An antibody Fv against a bacterial DUF7668 domain

The target was a bacterial DUF7668 domain-containing protein: MQRPSLDAAEADIIAFARAWVRFAAQHGLDEALGLIDRRDSDPPWSEAFVRAMSDDHFGDCQTCVITDPDAFSDLGVFAYRYNDDSGFAVDHDLAMNHQRSDFTAQFVFSKTPHGYAIYLEDIHVL

The starting antibody was: VH: QVQLQQSGPELEKPGASVKISCKASGYISKYDFINWVKQSHGKSLEWIGLISIELEISSYNQKFRGKATLTVDKSSSTAYMDLLSLTSEDSAVYFCARDVSPKSGFDYWGSGTPVTVSS VL: DIELTQSPAIMSASPGEKVTMTCSASSSVSYIHWYQQKSGTSPKRWIYDTSKLDSGVPGRFSGSGSGNSYSLTISSVEAEDDATYYCQQANQAPITFGSGTKVEIK

Predicted structure:
């Protein structure tokens, strides 16, 4: 997957996030995490970690698997700009186990001299 | 309960700028967004944009880029909207409204700030 | 932009009548919200996430729909229901509102 350039439109930022979610659904979260960056302060993201966090919140979720977002043409997606112009945040709603869910993945796209550093900031339910 | 207290009515000349405030009282978390909405006389509601007081992130309706600027003061839990280069088409009531997620809708609204632009 | 088309723009009803208003989206959405606004006041969240009634909303109100087509129904209108009702999508930016349905109670 090609990362958006620093002068990319907001739509290209959103498109990357959606493509990442699609990749995670098709190839697994652990492989998808290899396409983006990690910070020392990040949770130890893995499929096991996400499953454990999801089980803690909802109880037993033995089949919590990210579904290809293209199976749901109307999943919510929002992009936000950091007020200091340091980058973007993107919230992408997740479908899980072939159905809509209350889960949302949040990404951070941080500007660097060499392009965007891209992180999985959070997976949450509201 | 959250309450949103907006600043009072504004009367301005064309070309001027105005700054409207929205003070949030009650618990505010990283999930709370303050939305700004324009209601022109006899017209539907138009979303201007949103800003998080805690995270200091924002999103704008493209139609309002260059017209509206959203800022926050974390210490006072206050969101601000600046309207620039006012014209008569900017005359409206401006609301702030809170949401905690897209699925919640706007659960708390301010009372609105009337802005009148007249020559 | 997802355009929301509300119908009818204005309707009259007598107390006790059933009324239904519609909100059509130009692209499929997962949910919509409804707001009630009385003259000279702020909008109030009325129905959210398609069918959930806000606290204090009378049980005569209901919301339904999916995809491109949503509705708000008042099973038996009362004088206090005289207001304008707006639908809203927040599925994606920009957040958009319908043009409103004004309900006049005679």
């Amino acid at each position: 997957m090609q990362r958006p350039s620093l002068d990319a439109a907001e739509a290209d930022i959103i498109a990357f996030a959606r493509a990442w979610v699609r990749f995670a659904a098709q190839h697994g979260l652990d492989e998808a995490l290899g396409l983006i960056d990690r910070r020392d302060s990040d949770p130890p993201w893995s499929e096991a970690f996400v499953r454990a966090m999801s089980d803690d919140h909802f109880g037993d979720c033995q089949t919590c698997v990210i579904t290809d977002p293209d199976a749901f043409s109307d999943l919510g997606v929002f992009a936000y700009r950091y007020n200091d112009d340091s980058g973007f945040a993107v919230d992408h709603d997740l479908a899980m186990n072939h159905q809509r869910s209350d889960f949302t993945a949040q990404f951070v796209f941080s500007k660097t001299p060499h392009g965007y550093a891209i992180y999985l900031e959070d997976i949450h339910v509201l | 309960q959250v309450q949103l207290q907006q600043s009072g009515p504004e009367l301005e000349k064309p070309g001027a700028s105005v700054k409207i405030s929205c003070k949030a009282s009650g618990y505010i978390s990283k999930y709370d967004f303050i939305n700004w909405v324009k209601q022109s006389h006899g017209k539907s509601l138009e979303w201007i944009g949103l800003i998080s007081i805690e995270l200091e992130i924002s999103s704008y309706n493209q139609k309002f880029r260059g017209k509206a600027t959203l800022t926050v003061d974390k210490s006072s839990s206050t969101a601000y909207m600046d309207l620039l280069s006012l014209t008569s088409e900017d005359s409206a009531v401006y609301f702030c409204a809170r949401d905690v997620s897209p699925k919640s809708g706007f659960d708390y609204w301010g009372s609105g700030t009337p802005v009148t632009v007249s020559s | 932009d997802i355009e929301l088309t509300q119908s009818p723009a204005i309707m009259s009803a007598s107390p006790g009548e059933k009324v239904t208003m519609t909100c059509s989206a130009s692209s499929s959405v997962s949910y919509i919200h409804w707001y009630q606004q009385k003259s000279g006041t702020s909008p109030k969240r009325w129905i959210y996430d398609t069918s959930k009634l806000d606290s204090g909303v009378p049980g005569r109100f209901s919301g339904s729909g999916s995809g491109n087509s949503y509705s708000l129904t008042i099973s038996s209108v009362e004088a206090e229901d005289d207001a304008t009702y707006y639908c809203q999508q927040a599925n994606q930016a920009p957040i958009t509102f319908g043009s409103g349905t004004k309900v006049e109670i005679k």

The site was a sheet bearing the target's aromatic F78, Y80 and Y82 and acidic D91, D93 and D122, bordered by loops around D74 and D102 and by the terminal L126. Numbering ran sequentially along each chain. Every structure and binding outcome here was a prediction from modelled interfaces, never a measurement. Each variant was compared with the template, the best design up to that point.

We began with light-chain S30→L, at a CDR-L1 serine that hydrogen-bonded to the target's D74 and R100. Computed binding went down, and the variant found no reliable pose. Leucine's side chain cannot hydrogen-bond, which probably suited this charged patch poorly.

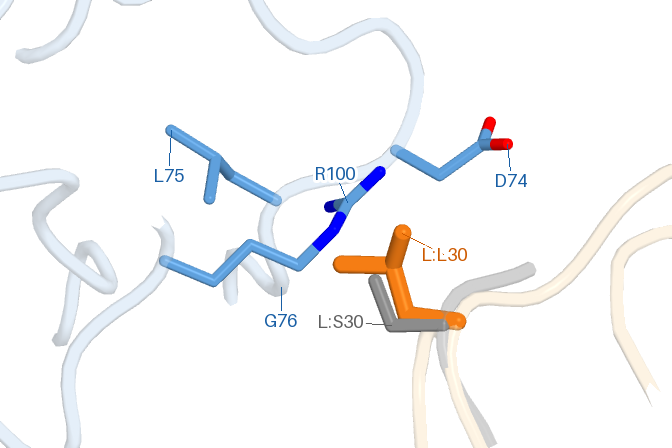
Light-chain S30→L near target D74 and R100, with the old side chain gray, the new one orange and target residues blue. In every panel, a dashed line is a polar contact in that particular model; a bond that most other predictions lack is treated as absent in the text.

Next came heavy-chain I57→F, V100→L and S101→G. In CDR-H2, I57 lay against target Y80, R81 and Y82; in CDR-H3, V100 grazed target L126 and S101 rested on it. Computed binding fell sharply. Without a dependable pose, no single cause emerged.

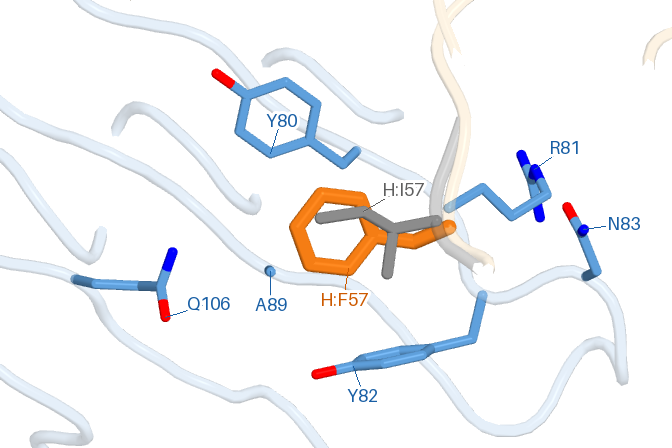
Heavy-chain I57→F beside target Y80, R81 and Y82.

Heavy-chain Y31→G, at a CDR-H1 ring covering target H124 and L126, came with light-chain S30→N and I95→F, at the serine by target D74 and a CDR-L3 isoleucine against target F78. The result was a steep drop in computed binding. The pose was uncertain, though losing the tyrosine's surface may have contributed.

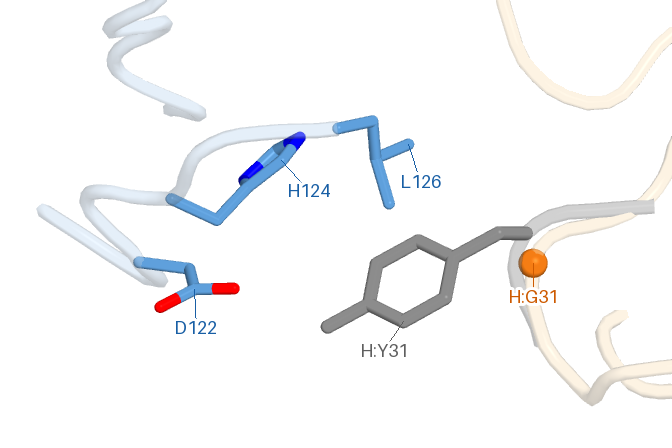
Heavy-chain Y31→G near target H124 and L126, laid onto the template's pose.

Heavy-chain F33→R replaced a CDR-H1 ring resting on target Y80. Computed binding went up, and this became the template. Arginine kept the packing and added a hydrogen bond to Y80, the likely gain.

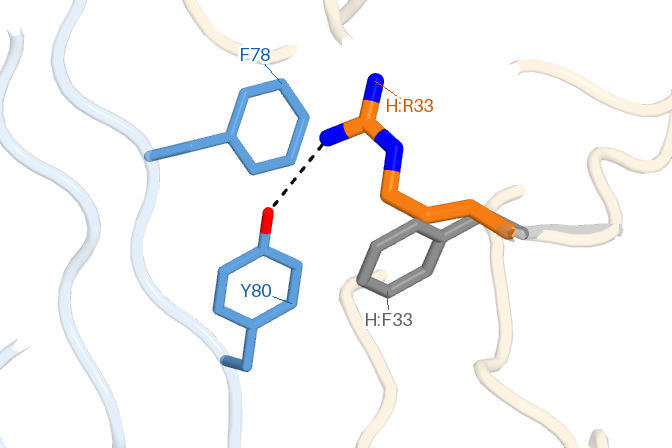
Heavy-chain F33→R beside target F78 and Y80.

Then came heavy-chain Y31→Q and S59→Y with light-chain I95→T. Y31 now also hydrogen-bonded to target D122, S59 bonded to target A79's backbone, and both S59 and I95 touched target F78. Computed binding went far down, leaving no trustworthy pose. Tyrosine may have crowded the serine's space, but that substitution was not isolated.

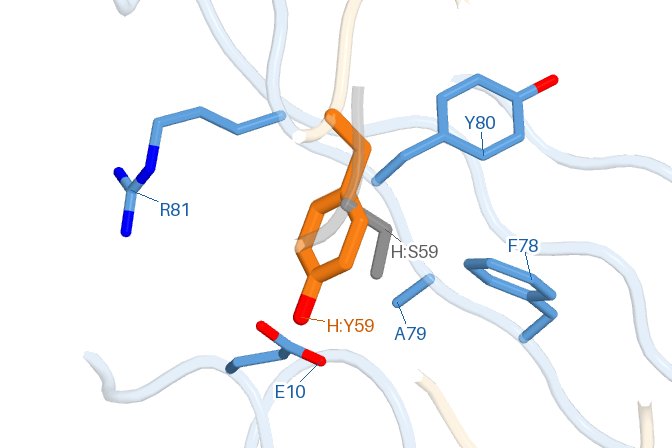
Heavy-chain S59→Y near target F78, A79 and Y80.

Another variant joined heavy-chain I57→Y and S59→A, along the target's F78 to Y82 strand, with light-chain A90→V, at a residue skimming target F78. Down went computed binding. Y57 lay against target Y80, Y82 and A89, while V90 still only skimmed F78. Alanine lost the bond to A79, and heavy-chain K103 lost its salt bridge to target D102, both possible costs.

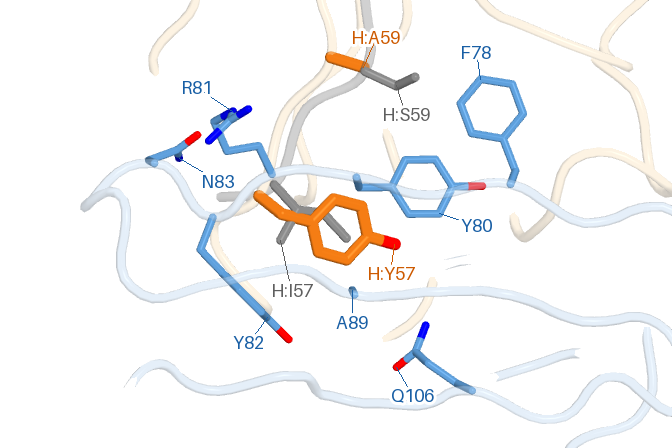
Heavy-chain I57→Y and S59→A near target F78, Y80, Y82 and A89.

Heavy-chain L55→M and S101→D changed a residue brushing target Y82 and another resting on target L126. Computed binding rose, and both were carried forward. Methionine reached target Q106, while aspartate stayed on L126. The flexible methionine may have fitted better, though neither substitution was tested alone.

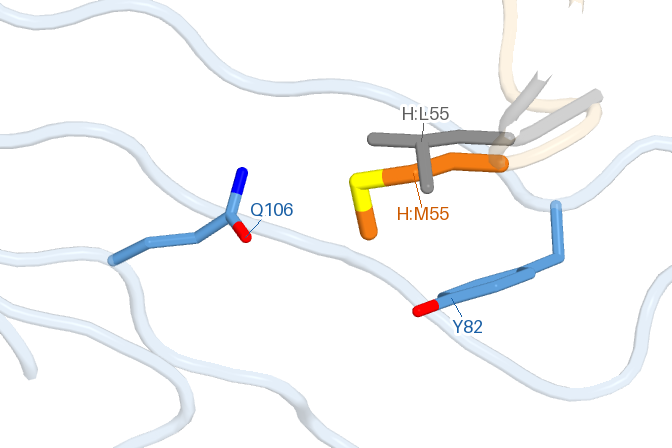
Heavy-chain L55→M near target Y82 and Q106.

Heavy-chain R33→I, at the arginine bonded to target Y80, accompanied light-chain S28→D and S30→Y, at serines bonded to target D74. Computed binding plunged, and no convincing pose formed. Placing an aspartate beside D74 plausibly added repulsion.

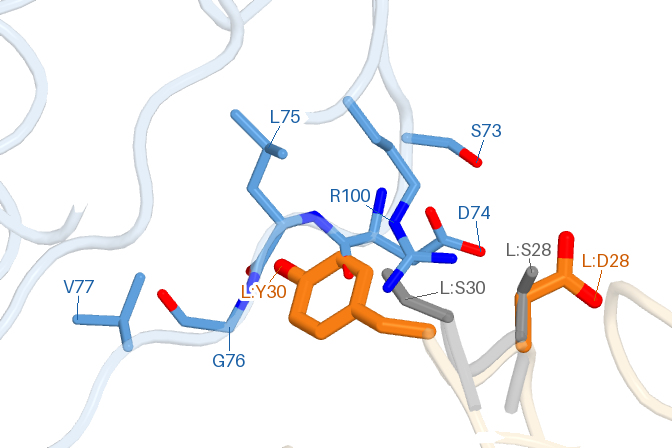
Light-chain S28→D and S30→Y near target D74 and R100, laid onto the template's pose.

Next were heavy-chain L50→P and I57→D, with light-chain V29→F. L50 contacted target F78 and Y80, I57 covered target Y80 to Y82, and V29 grazed target D74. A large fall in computed binding followed, with the pose unresolved. Proline may have distorted the binder's strand, and aspartate seemed ill suited to aromatic packing.

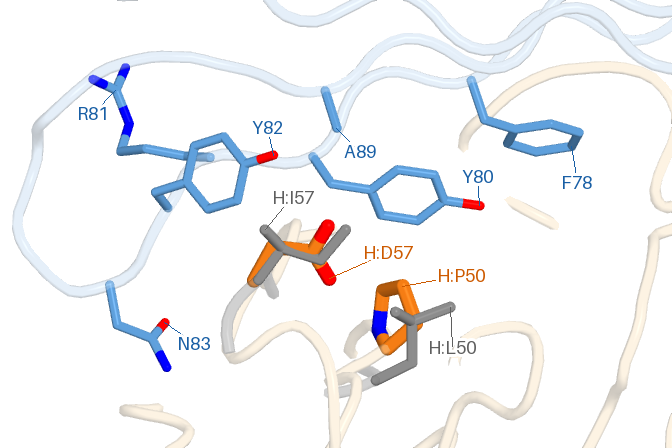
Heavy-chain L50→P and I57→D near target F78, Y80 and Y82.

Heavy-chain Y31→L and S59→G came with light-chain N91→T. Y31 covered target D122, H124 and L126, S59 lightly touched target F78 to Y80, and N91 paired backbones with target V77. Computed binding dropped steeply. With no reliable pose, the contacts offered no explanation.

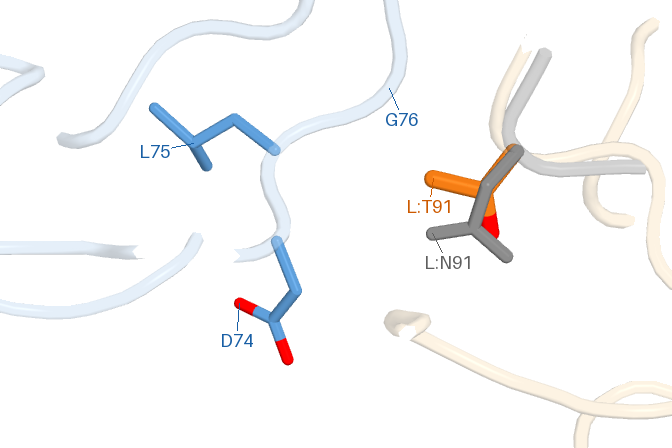
Light-chain N91→T beside target D74, L75 and G76.

Heavy-chain P102→R altered a CDR-H3 proline with no lasting target contact. Computed binding held about level, so the template stayed. Arginine lay against target F78 and formed salt bridges with target D91 and D93. However, heavy-chain K30 and Y31 lost their bonds to target D122, perhaps cancelling the gain.

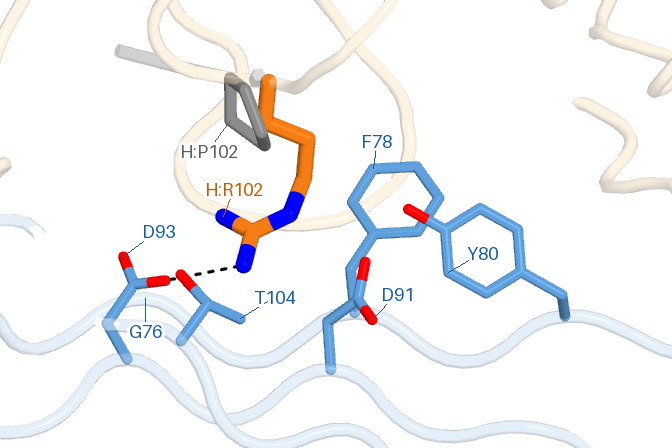
Heavy-chain P102→R near target F78, D91 and D93.

Then came heavy-chain Y31→S and S58→E with light-chain A93→P. Y31 sat over target D122, H124 and L126, S58 bonded to target R81 and N83, and A93 touched target F78. Computed binding sank a long way. Proline kept F78 and glutamate kept the backbone bond to R81, but the N83 bond and position 31's contacts vanished, probably loosening the interface.

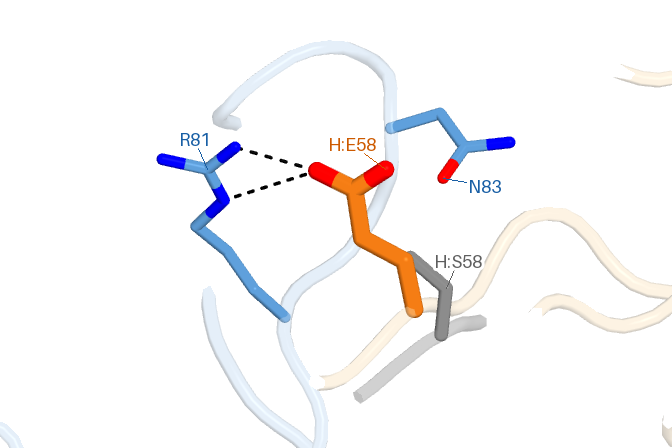
Heavy-chain S58→E beside target R81 and N83.

Heavy-chain S59→I and light-chain A93→F changed two small residues beside target F78. Computed binding went down heavily. No credible pose remained, perhaps because the larger side chains lacked room.

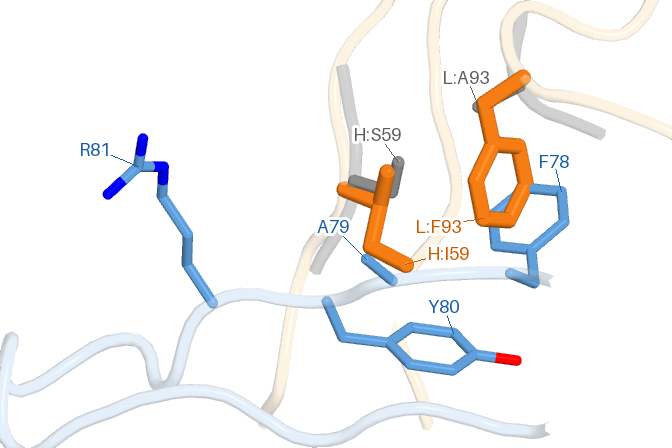
Heavy-chain S59→I and light-chain A93→F near target F78 and Y80, laid onto the template's pose.

Another variant combined heavy-chain I57→Y, P102→H and K103→R. I57 covered target Y80 to Y82, P102 made no steady contact, and K103 formed a salt bridge with target D102. Computed binding climbed, giving a new template. Y57 contacted target Y80, Y82 and A89, H102 lay on target F78 and bonded to Y80, and R103 rested against D102. Heavy-chain R33 also gained a salt bridge to target D91. Fuller coverage of the aromatic patch probably helped, although I57→Y had earlier accompanied a decline.

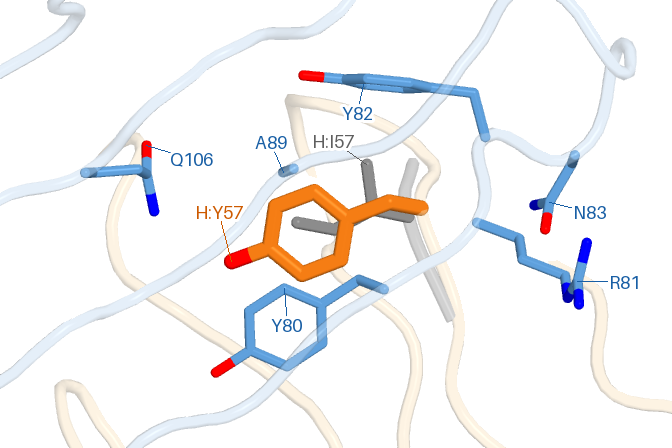
Heavy-chain I57→Y against target Y80, Y82 and A89.

Heavy-chain Y31→K, H102→R and R103→K followed, at residues touching the target's D122 to L126 stretch, F78 and Y80, and D102, respectively. Computed binding was essentially unchanged, and the template stood. R102 bridged to target D91 and D93 and K103 to target D102, while K31 made no lasting contact. The new charge pairs may have offset the missing tyrosine.

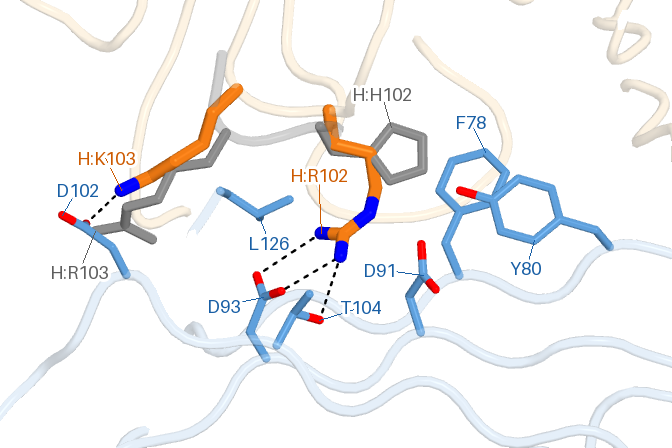
Heavy-chain H102→R and R103→K near target D91, D93 and D102.

Heavy-chain R33→F, at the arginine bonded to target Y80 and D91, came with light-chain V29→H and A90→I, at residues grazing target D74 and F78. Computed binding went up, and all three were kept. F33 rested on Y80, and the light-chain contacts stayed faint. Heavy-chain K30, Y57 and S59 gained bonds to target D122, Q106 and A79, respectively, suggesting better overall seating. Since arginine had helped earlier, the gain could not be assigned to phenylalanine itself.

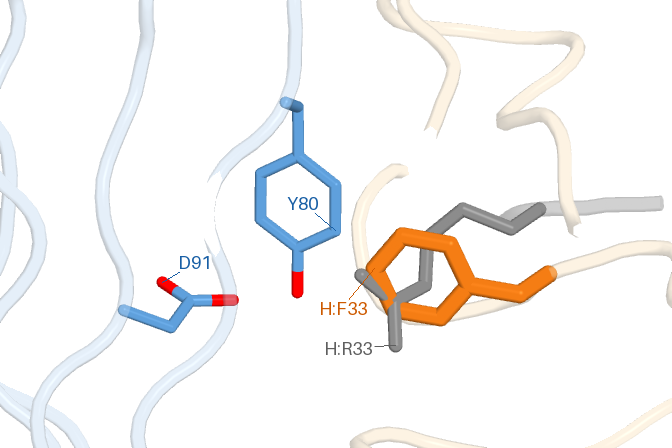
Heavy-chain R33→F near target Y80 and D91.

Heavy-chain L50→N and D101→F changed a leucine against target Y80 and an aspartate that touched target H124 and L126, bonding to H124 but lying near the like-charged target D91. Computed binding fell far. F101 contacted target D91, T104, H124 and L126 but lost the hydrogen bond, while N50 only grazed Y80. Weaker packing on the aromatic patch may have outweighed any relief from repulsion.

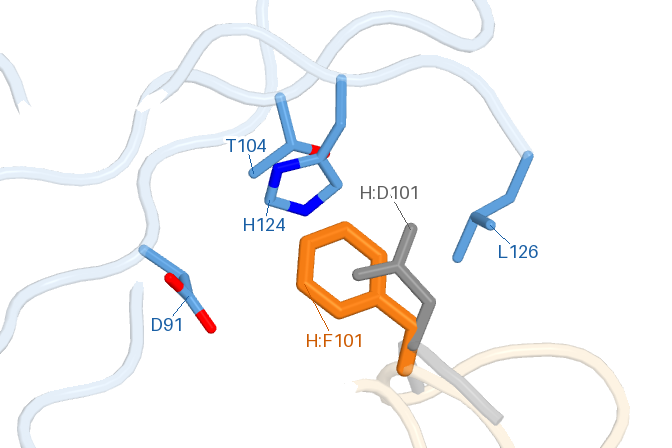
Heavy-chain D101→F near target D91, T104, H124 and L126.

The best design overall carried heavy-chain L55→M, I57→Y, S101→D, P102→H and K103→R, with light-chain V29→H and A90→I. Its computed binding was far above the start's, and its modelled interface was confident.

Its sequence was: VH: QVQLQQSGPELEKPGASVKISCKASGYISKYDFINWVKQSHGKSLEWIGLISIEMEYSSYNQKFRGKATLTVDKSSSTAYMDLLSLTSEDSAVYFCARDVDHRSGFDYWGSGTPVTVSS VL: DIELTQSPAIMSASPGEKVTMTCSASSSHSYIHWYQQKSGTSPKRWIYDTSKLDSGVPGRFSGSGSGNSYSLTISSVEAEDDATYYCQQINQAPITFGSGTKVEIK

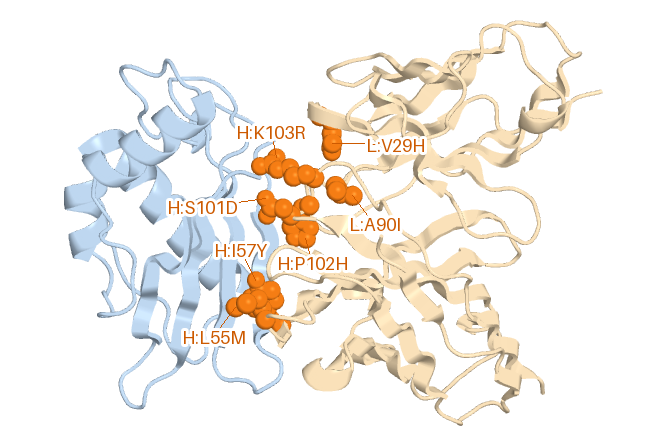
The final complex, with the target pale blue, the binder pale orange and side chains differing from the start as orange spheres.

So what did this target want? The predictions favored covering its F78, Y80 and Y82 with hydrophobic or aromatic side chains: heavy-chain L50, Y57 and H102, and light-chain A93 and I95. At heavy-chain position 33, either phenylalanine or arginine served, depending on its neighbours.

Around that patch, they favored polar partners. Heavy-chain E56, S58 and S59 hydrogen-bonded along the target's A79 to N83 stretch, and light-chain S30 and N91 met target R100 and D74. Positive heavy-chain K30 and R103 faced target D122 and D93, while heavy-chain Y31 and D101 covered target H124 and L126.

The predictions argued against leucine at light-chain 30 and, less certainly because substitutions came in groups, against bulk at heavy-chain 59, small residues at heavy-chain 31, and replacing heavy-chain L50. Extra salt bridges brought no computed gain when CDR-H1 lost its hold on the target.